Fitting a nanobody to a Burkholderiaceae transcriptional regulator

A surface that mixes acidic groups with aromatic rings poses two chemical problems. A binder must cover the nonpolar parts closely, and it must compensate any charge that it takes out of water. The target here, a transcriptional regulator from Burkholderiaceae, presents such a surface where a helix lies beside beta strands, with glycine and alanine leaving stretches of backbone accessible.

Target sequence: MRSDSTRFRIDPTPRRADGEYMAHARISANRADGSEYDVHMSGDLAGFELREDAIDYAKGWAQQWLHARFG

Starting nanobody: QVQLVESGGGMVQPGGSLRLSCAASGFTFSDAYLSWVRRAPGKGPEWVSTIISRSGHTNYADSVKGRFTISRDNAKNTLYLQMNSLKPEDTALYYCAAYHRSTSEFHWGQGTQVTVSS

Predicted structure:
Amino acid sequence: MRSDSTRFRIDPTPRRADGEYMAHARISANRADGSEYDVHMSGDLAGFELREDAIDYAKGWAQQWLHARFG
Amino acid sequence: QVQLVESGGGMVQPGGSLRLSCAASGFTFSDAYLSWVRRAPGKGPEWVSTIISRSGHTNYADSVKGRFTISRDNAKNTLYLQMNSLKPEDTALYYCAAYHRSTSEFHWGQGTQVTVSS
């Protein structure tokens, strides 16, 4: 497990598709030199009418993904 | 303990229909975002449809609009997917997923196989 030496950041910014908010998560971390790199990109998770619902969904998905992989 | 159990999959010819069910337990079903996701051979997960359990609002991927209908029965804690006009490209393992808002918990079922071939 690398969780105590690696700090992950979750970017739950939705992607818009067909007038809806698509839940989408980008999980990143920093290299030793401070530069950021992508650990995982979820792709499209689920469509919602409201932006806040898409954000909540993507955060929950990403937290579970991290737990299953590194927890 | 949360459980999601899919059923109703099978083999069907192009143009046929299937109805999938997802029986849920262990969380407040009416306080959930519910979805169907599919995984075709050699591909990653592809979102199919979402229903907000409380409001009944639905959303569909473009590839299934007009052919698939998502629904739920809050009294029976069951999510459904009616699939009509099935095509070979709909062949996949279909999973239900639930995001329970009050606990921020995300759960998946084991999946049910749908195979569409002539």
């Amino acid at each position: 497990m690398r969780s105590d030496s690696t700090r992950f950041r979750i970017d739950p910014t939705p992607r818009r598709a067909d007038g809806e908010y698509m839940a989408h998560a980008r999980i990143s971390a920093n290299r030793a030199d401070g530069s950021e790199y992508d650990v995982h990109m979820s792709g499209d998770l689920a469509g919602f009418e409201l932006r806040e619902d898409a954000i909540d969904y993507a955060k929950g998905w990403a937290q579970q993904w991290l737990h299953a992989r590194f927890g | 303990q949360v459980q999601l159990v899919e059923s109703g999959g099978g083999m069907v010819q192009p143009g046929g229909s299937l109805r999938l069910s997802c029986a849920a337990s262990g969380f407040t079903f009416s306080d959930a975002y519910l979805s169907w996701v599919r995984r075709a051979p050699g591909k990653g997960p592809e979102w199919v449809s979402t229903i907000i359990s409380r409001s009944g609002h639905t959303n569909y991927a473009d590839s299934v609009k007009g052919r698939f209908t998502i629904s739920r029965d809050n009294a029976k804690n069951t999510l459904y997917l009616q699939m009509n006009s099935l095509k070979p490209e709909d062949t996949a393992l279909y999973y239900c997923a639930a995001y329970h808002r009050s606990t921020s918990e995300f759960h998946w079922g084991q999946g049910t196989q749908v195979t569409v071939s002539s």

All structures and binding changes described here are computational predictions, not experimental observations. Residues are numbered sequentially along each chain, without an antibody numbering scheme.

At the start, the binder's Tyr33, Ser35, Tyr99 and Phe106 gather around Tyr57 on the target helix, while its Trp47, Thr50 and Asn59 meet the strands. Each mutant is made from, and compared with, the best design so far, called the baseline.

Applied to this binder, N59W in CDR2 and R101K in CDR3 are predicted to be highly beneficial for binding. Binder residue 59 gives up a hydrogen bond to target Glu20 and spreads its new indole ring over Met22, Ala46 and Gly47. Arg101 paired with both target Asp53 and Asp56, whereas lysine pairs only with Asp53. A broad ring plausibly suits the flat strand surface, but the binder also shifts, and neither change can be credited alone. Both enter the baseline.

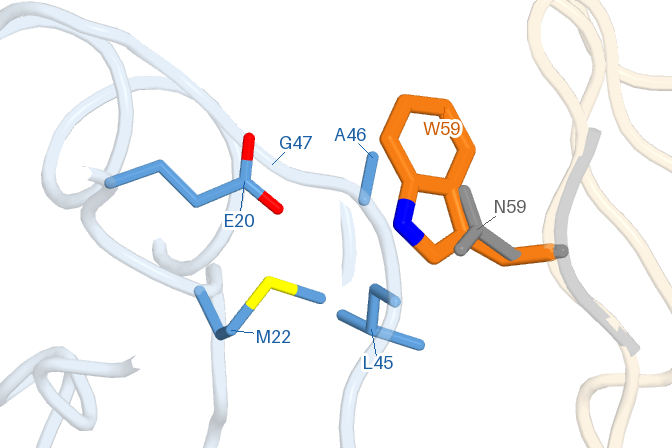
N59W near target Glu20, Met22, Ala46 and Gly47, with the old binder laid onto the new pose, the old side chain gray, the new one orange and target residues blue. The close-ups each come from a single predicted structure, whose polar contacts are dashed; the text counts only contacts that most of the models share.

Carrying Y33N in CDR1 and F106R in CDR3, the binder is predicted to bind far worse than the baseline. Tyr33 lay against target Ala46, Phe48 and Tyr57, and Phe106 against the helix from Tyr57 to Gln64. The mutant cannot be placed reliably, so the cost of exchanging these rings for polar groups is only an inferred explanation.

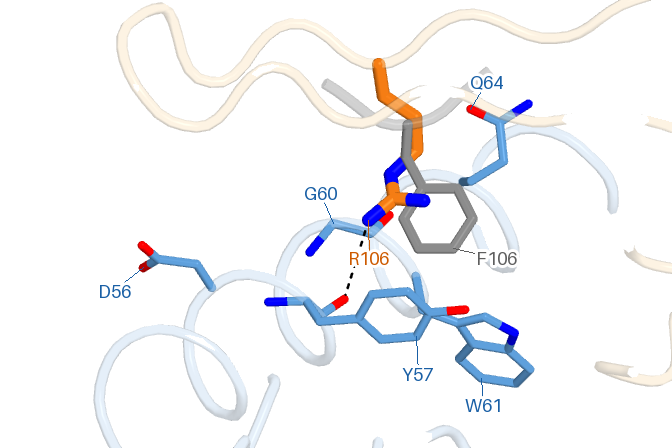
F106R with target Tyr57, Gly60, Trp61 and Gln64.

Introducing Y99F and K101R into CDR3 sharply decreases the computed affinity. Phenylalanine still rests on target Asp56 and Tyr57. Arginine keeps the salt bridge to target Asp53 but lacks lysine's packing there, and binder Arg39 loses a hydrogen bond to the backbone of target Arg69. These small differences hardly explain so large a loss.

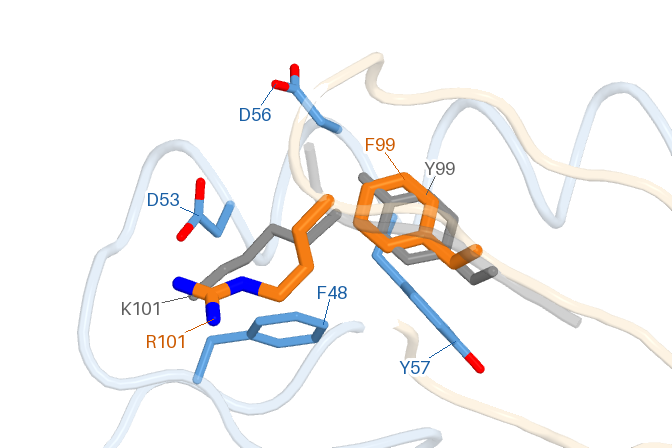
Y99F and K101R with target Asp53, Asp56 and Tyr57.

Applied alone, Y99F is predicted to be detrimental to binding. The ring keeps its neighbours after losing its hydroxyl, although contacts elsewhere rearrange, and binder Thr50 loses its hydrogen bond to the backbone of target Leu45. The penalty is smaller than with K101R included, suggesting that lysine is the better residue at binder position 101.

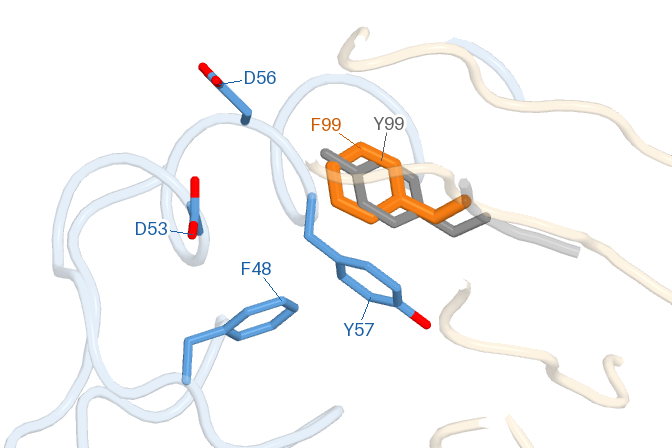
Y99F with target Phe48, Asp53, Asp56 and Tyr57.

With F106L, the binder is expected to bind much more weakly than the baseline. Phenylalanine spanned target Tyr57, Gly60, Trp61 and Gln64, while leucine reaches only Tyr57. The binder moves, and its Tyr33 leaves target Ala46 and Tyr57 to hydrogen-bond with Asp53. Glycine leaves a hollow on a helix face, which a flat ring probably fills better than a shorter, branched chain.

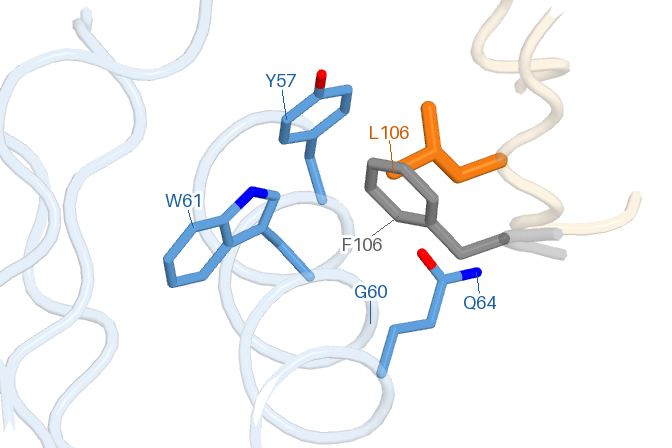
F106L with target Tyr57, Gly60, Trp61 and Gln64.

Introducing S35W in CDR1 together with Y99I greatly lowers the predicted affinity. Ser35 hydrogen-bonded to target Tyr57, and Tyr99 leaned on that same residue and Asp56. No trustworthy arrangement emerges for the mutant. Tryptophan may crowd a space suited to serine, but its effect cannot be separated from the loss of the binder's tyrosine.

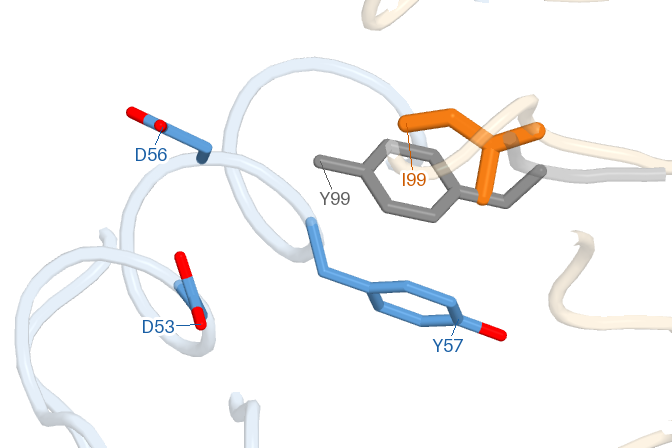
Y99I near target Asp53, Asp56 and Tyr57, with the mutant laid onto the earlier design's pose.

The CDR3 changes S104L and E105Q are predicted to benefit binding. Serine only grazed target Asp56, whereas leucine settles against it. Binder residue 105 makes no lasting contact in either form, though removing its negative charge may ease the approach to an acidic surface. Added packing, reduced repulsion or both could be responsible, and the pair is carried forward.

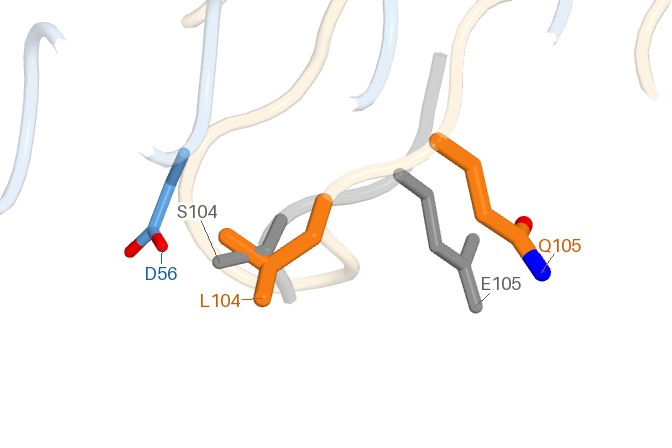
S104L and E105Q with target Asp56.

Carrying Y33M and K101R, the binder falls far below the new baseline in modelled affinity. Methionine retains contact with target Phe48 and Tyr57 but misses Ala46, while arginine contacts target Asp53 much as lysine did. A flexible chain may be a poor substitute for a ring lying between strand and helix, although the arginine may share the cost.

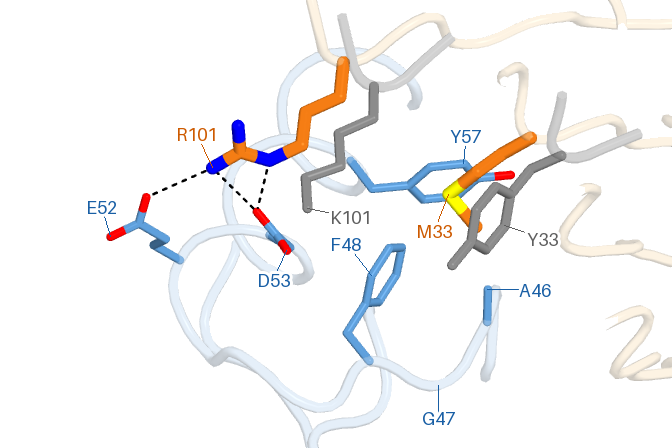
Y33M and K101R with target Ala46, Phe48, Asp53 and Tyr57.

Introducing Y99F into this baseline, which now has Leu104 and Gln105, strongly decreases predicted affinity. Either ring touches target Tyr57, so the contacts do not explain the loss. The hydroxyl nevertheless matters in both backgrounds, perhaps by supporting the loop's shape or favouring a partly hydrated position.

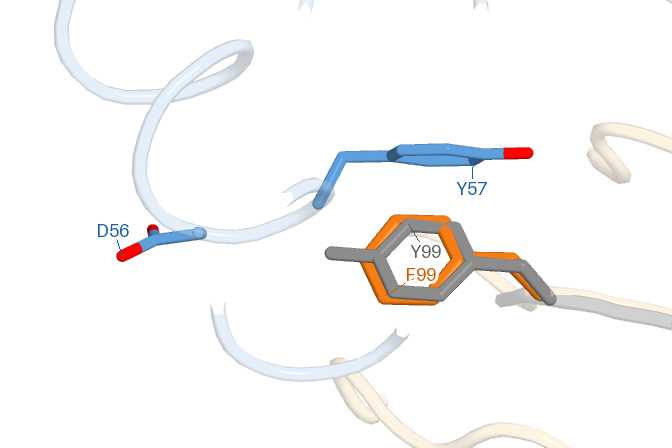
Y99F with target Asp56 and Tyr57.

Applied together, the reversions W59N and L104S are predicted to be very detrimental to binding. Asparagine regains its hydrogen bond to target Glu20 but leaves Met22 and Ala46, and serine loses leucine's hold on target Asp56. The binder shifts, its Tyr33 again turning from target Ala46 to Asp53. The recovered hydrogen bonds apparently do not repay the lost packing.

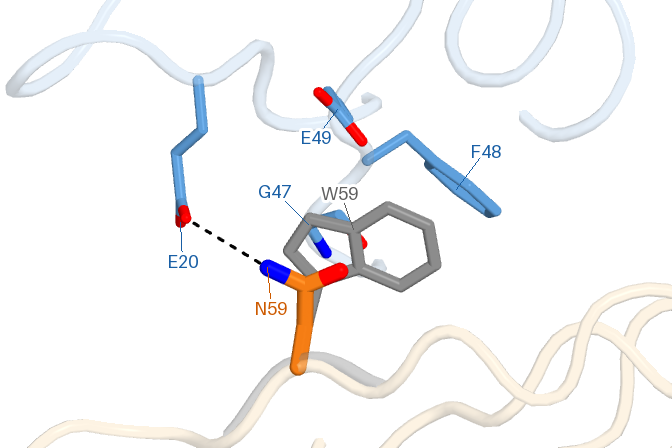
W59N near target Glu20, Gly47 and Phe48, with the old binder laid onto the new pose.

Bearing Y33F, the binder is computed to bind worse than the baseline. Both rings lie against target Ala46, Phe48 and Tyr57, so no lost contact accounts for the result. Tyr33 did hydrogen-bond to the backbone of target Gly47 in an earlier baseline, which hints at a polar role for its hydroxyl.

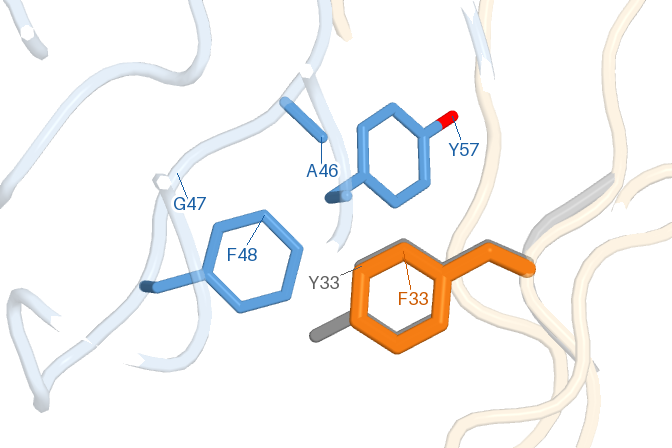
Y33F with target Ala46, Gly47, Phe48 and Tyr57.

Introducing S102A into CDR3 leaves the predicted affinity essentially unchanged. Neither serine nor alanine engages the target consistently, so this hydroxyl appears dispensable. The baseline keeps Ser102.

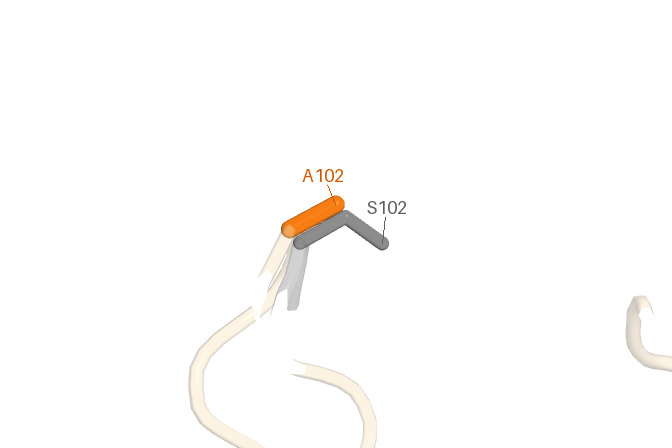
S102A, with no target residue close enough to be drawn.

In combination, Y33W and Y99H are predicted to harm binding severely. Both tyrosines touched target Tyr57, and the mutant has no dependable placement from which to read new contacts. One ring grows while the other becomes smaller and more polar, so aromatic character alone seems insufficient for at least one of these positions.

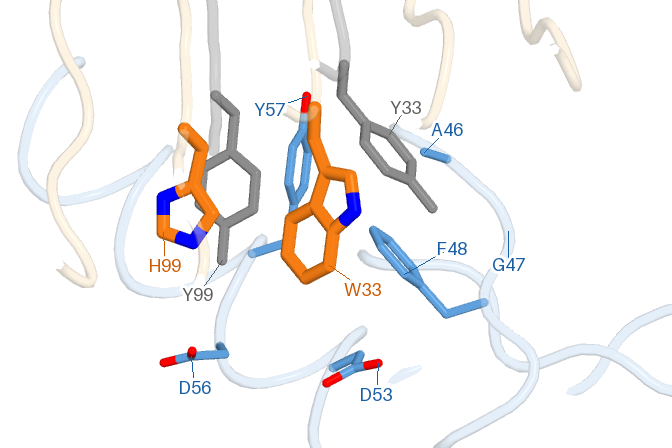
Y33W and Y99H with target Ala46, Phe48, Asp53, Asp56 and Tyr57.

Carrying W59Y and Y99I, the binder is expected to bind far less well than the baseline. Tyrosine lies along target Gly47, Phe48 and Glu49, leaving the Met22 and Ala46 patch that tryptophan covered. Isoleucine keeps contact with target Tyr57 and adds Gly60. The whole binder is repositioned, and either change could have spoiled the fit despite the new contacts.

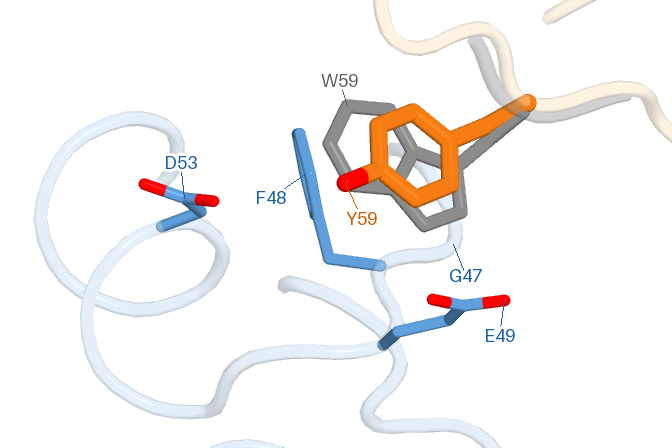
W59Y near target Gly47, Phe48 and Glu49, with the old binder laid onto the new pose.

Introducing T50V into CDR2 causes a large drop in computed affinity. Valine has nearly the shape of threonine but cannot make its hydrogen bond to the backbone of target Leu45. It rests instead on target Ala46 and Phe48, and the binder slips, its Tyr33 once more exchanging target Ala46 for Asp53. The threonine hydroxyl probably helps hold the binder in register with the strand.

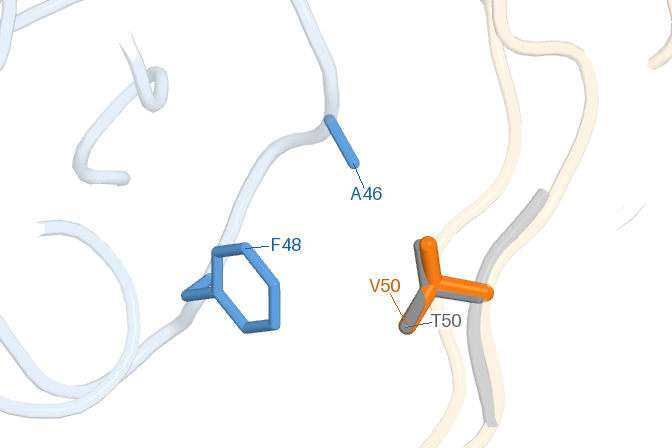
T50V near target Ala46 and Phe48, with the old binder laid onto the new pose.

Applied to CDR2, I52K is predicted to be beneficial for binding. Neither side chain makes a persistent contact with the target, so there is no direct explanation. Lysine may be drawn to the acidic surface from a distance, or may suit an exposed position better than isoleucine does. The change joins the baseline.

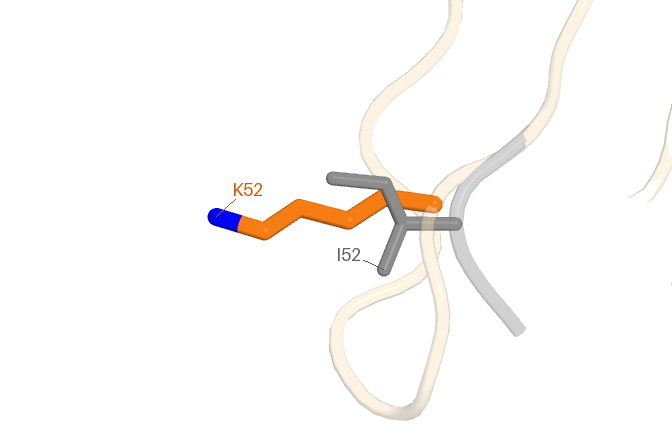
I52K, with no target residue near enough to be shown.

With S35R, the binder is predicted to bind far worse than the baseline. The serine that hydrogen-bonded to target Tyr57 gives way to a long, charged chain, and the complex can no longer be modelled with confidence. Crowding is a reasonable inference, and it also fits the earlier mutant with tryptophan here.

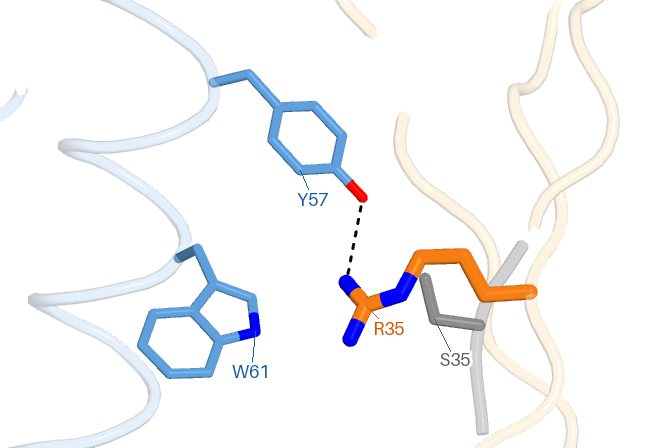
S35R with target Tyr57 and Trp61.

Introducing H57Y and W59N into CDR2 decreases the modelled affinity. Binder residue 57 only brushes the target as either histidine or tyrosine. Asparagine trades tryptophan's cover of target Met22, Ala46 and Gly47 for a hydrogen bond to the Asp44 backbone, while binder Lys52 reaches target Gly47 and forms a salt bridge with Glu20. These gains may soften the loss of the indole, but the baseline stands.

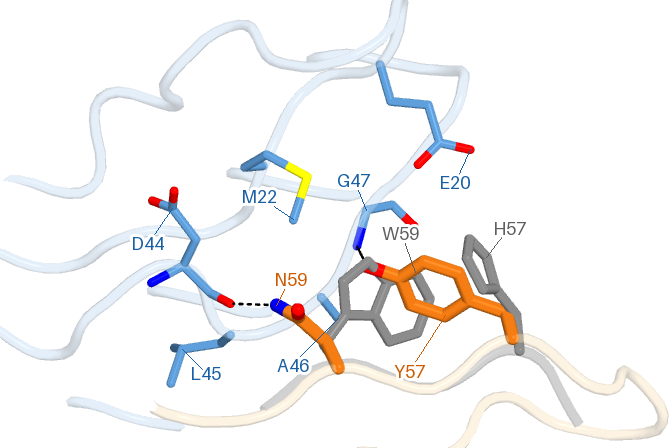
W59N and H57Y with target Glu20, Met22, Asp44, Ala46 and Gly47.

The best design overall carries I52K, N59W, R101K, S104L and E105Q. It is predicted to bind far better than the starting nanobody, and its interface is modelled with confidence.

Final sequence: QVQLVESGGGMVQPGGSLRLSCAASGFTFSDAYLSWVRRAPGKGPEWVSTIKSRSGHTWYADSVKGRFTISRDNAKNTLYLQMNSLKPEDTALYYCAAYHKSTLQFHWGQGTQVTVSS

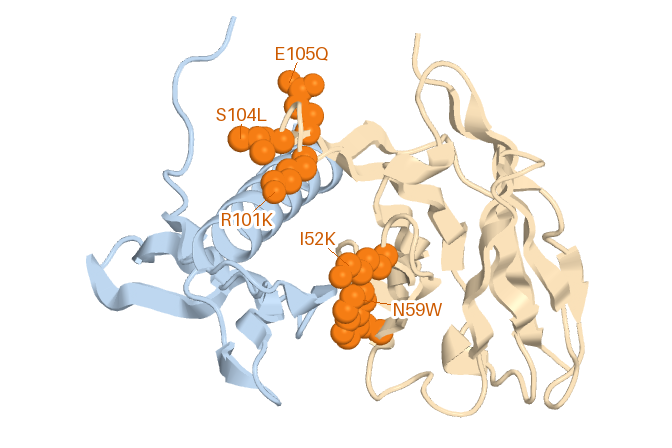
The whole final complex, with the target pale blue, the binder pale orange and the side chains that differ from the start as orange spheres.

On the helix, the predictions favour surrounding target Tyr57 with the binder's Tyr33, Tyr99 and Phe106, keeping both tyrosine hydroxyls and a small hydrogen-bonding Ser35. Binder Lys101 suits target Asp53, and binder Leu104, favoured jointly with Gln105, covers target Asp56. The framework residues Arg39, Pro45, Trp47 and Trp108 extend the binder's interface, though none is tested by substitution.

On the strands, the predictions favour the binder's Thr50 hydroxyl against the backbone of target Leu45, with lysine nearby at binder position 52. They also point to the broad ring of binder Trp59 over target Met22, Ala46 and Gly47, although that position is never changed alone. They disfavour bulk at binder position 35, replacement of the central aromatic residues, and changes that move the binder's Tyr33 from target Ala46 toward Asp53, even when the move creates a hydrogen bond.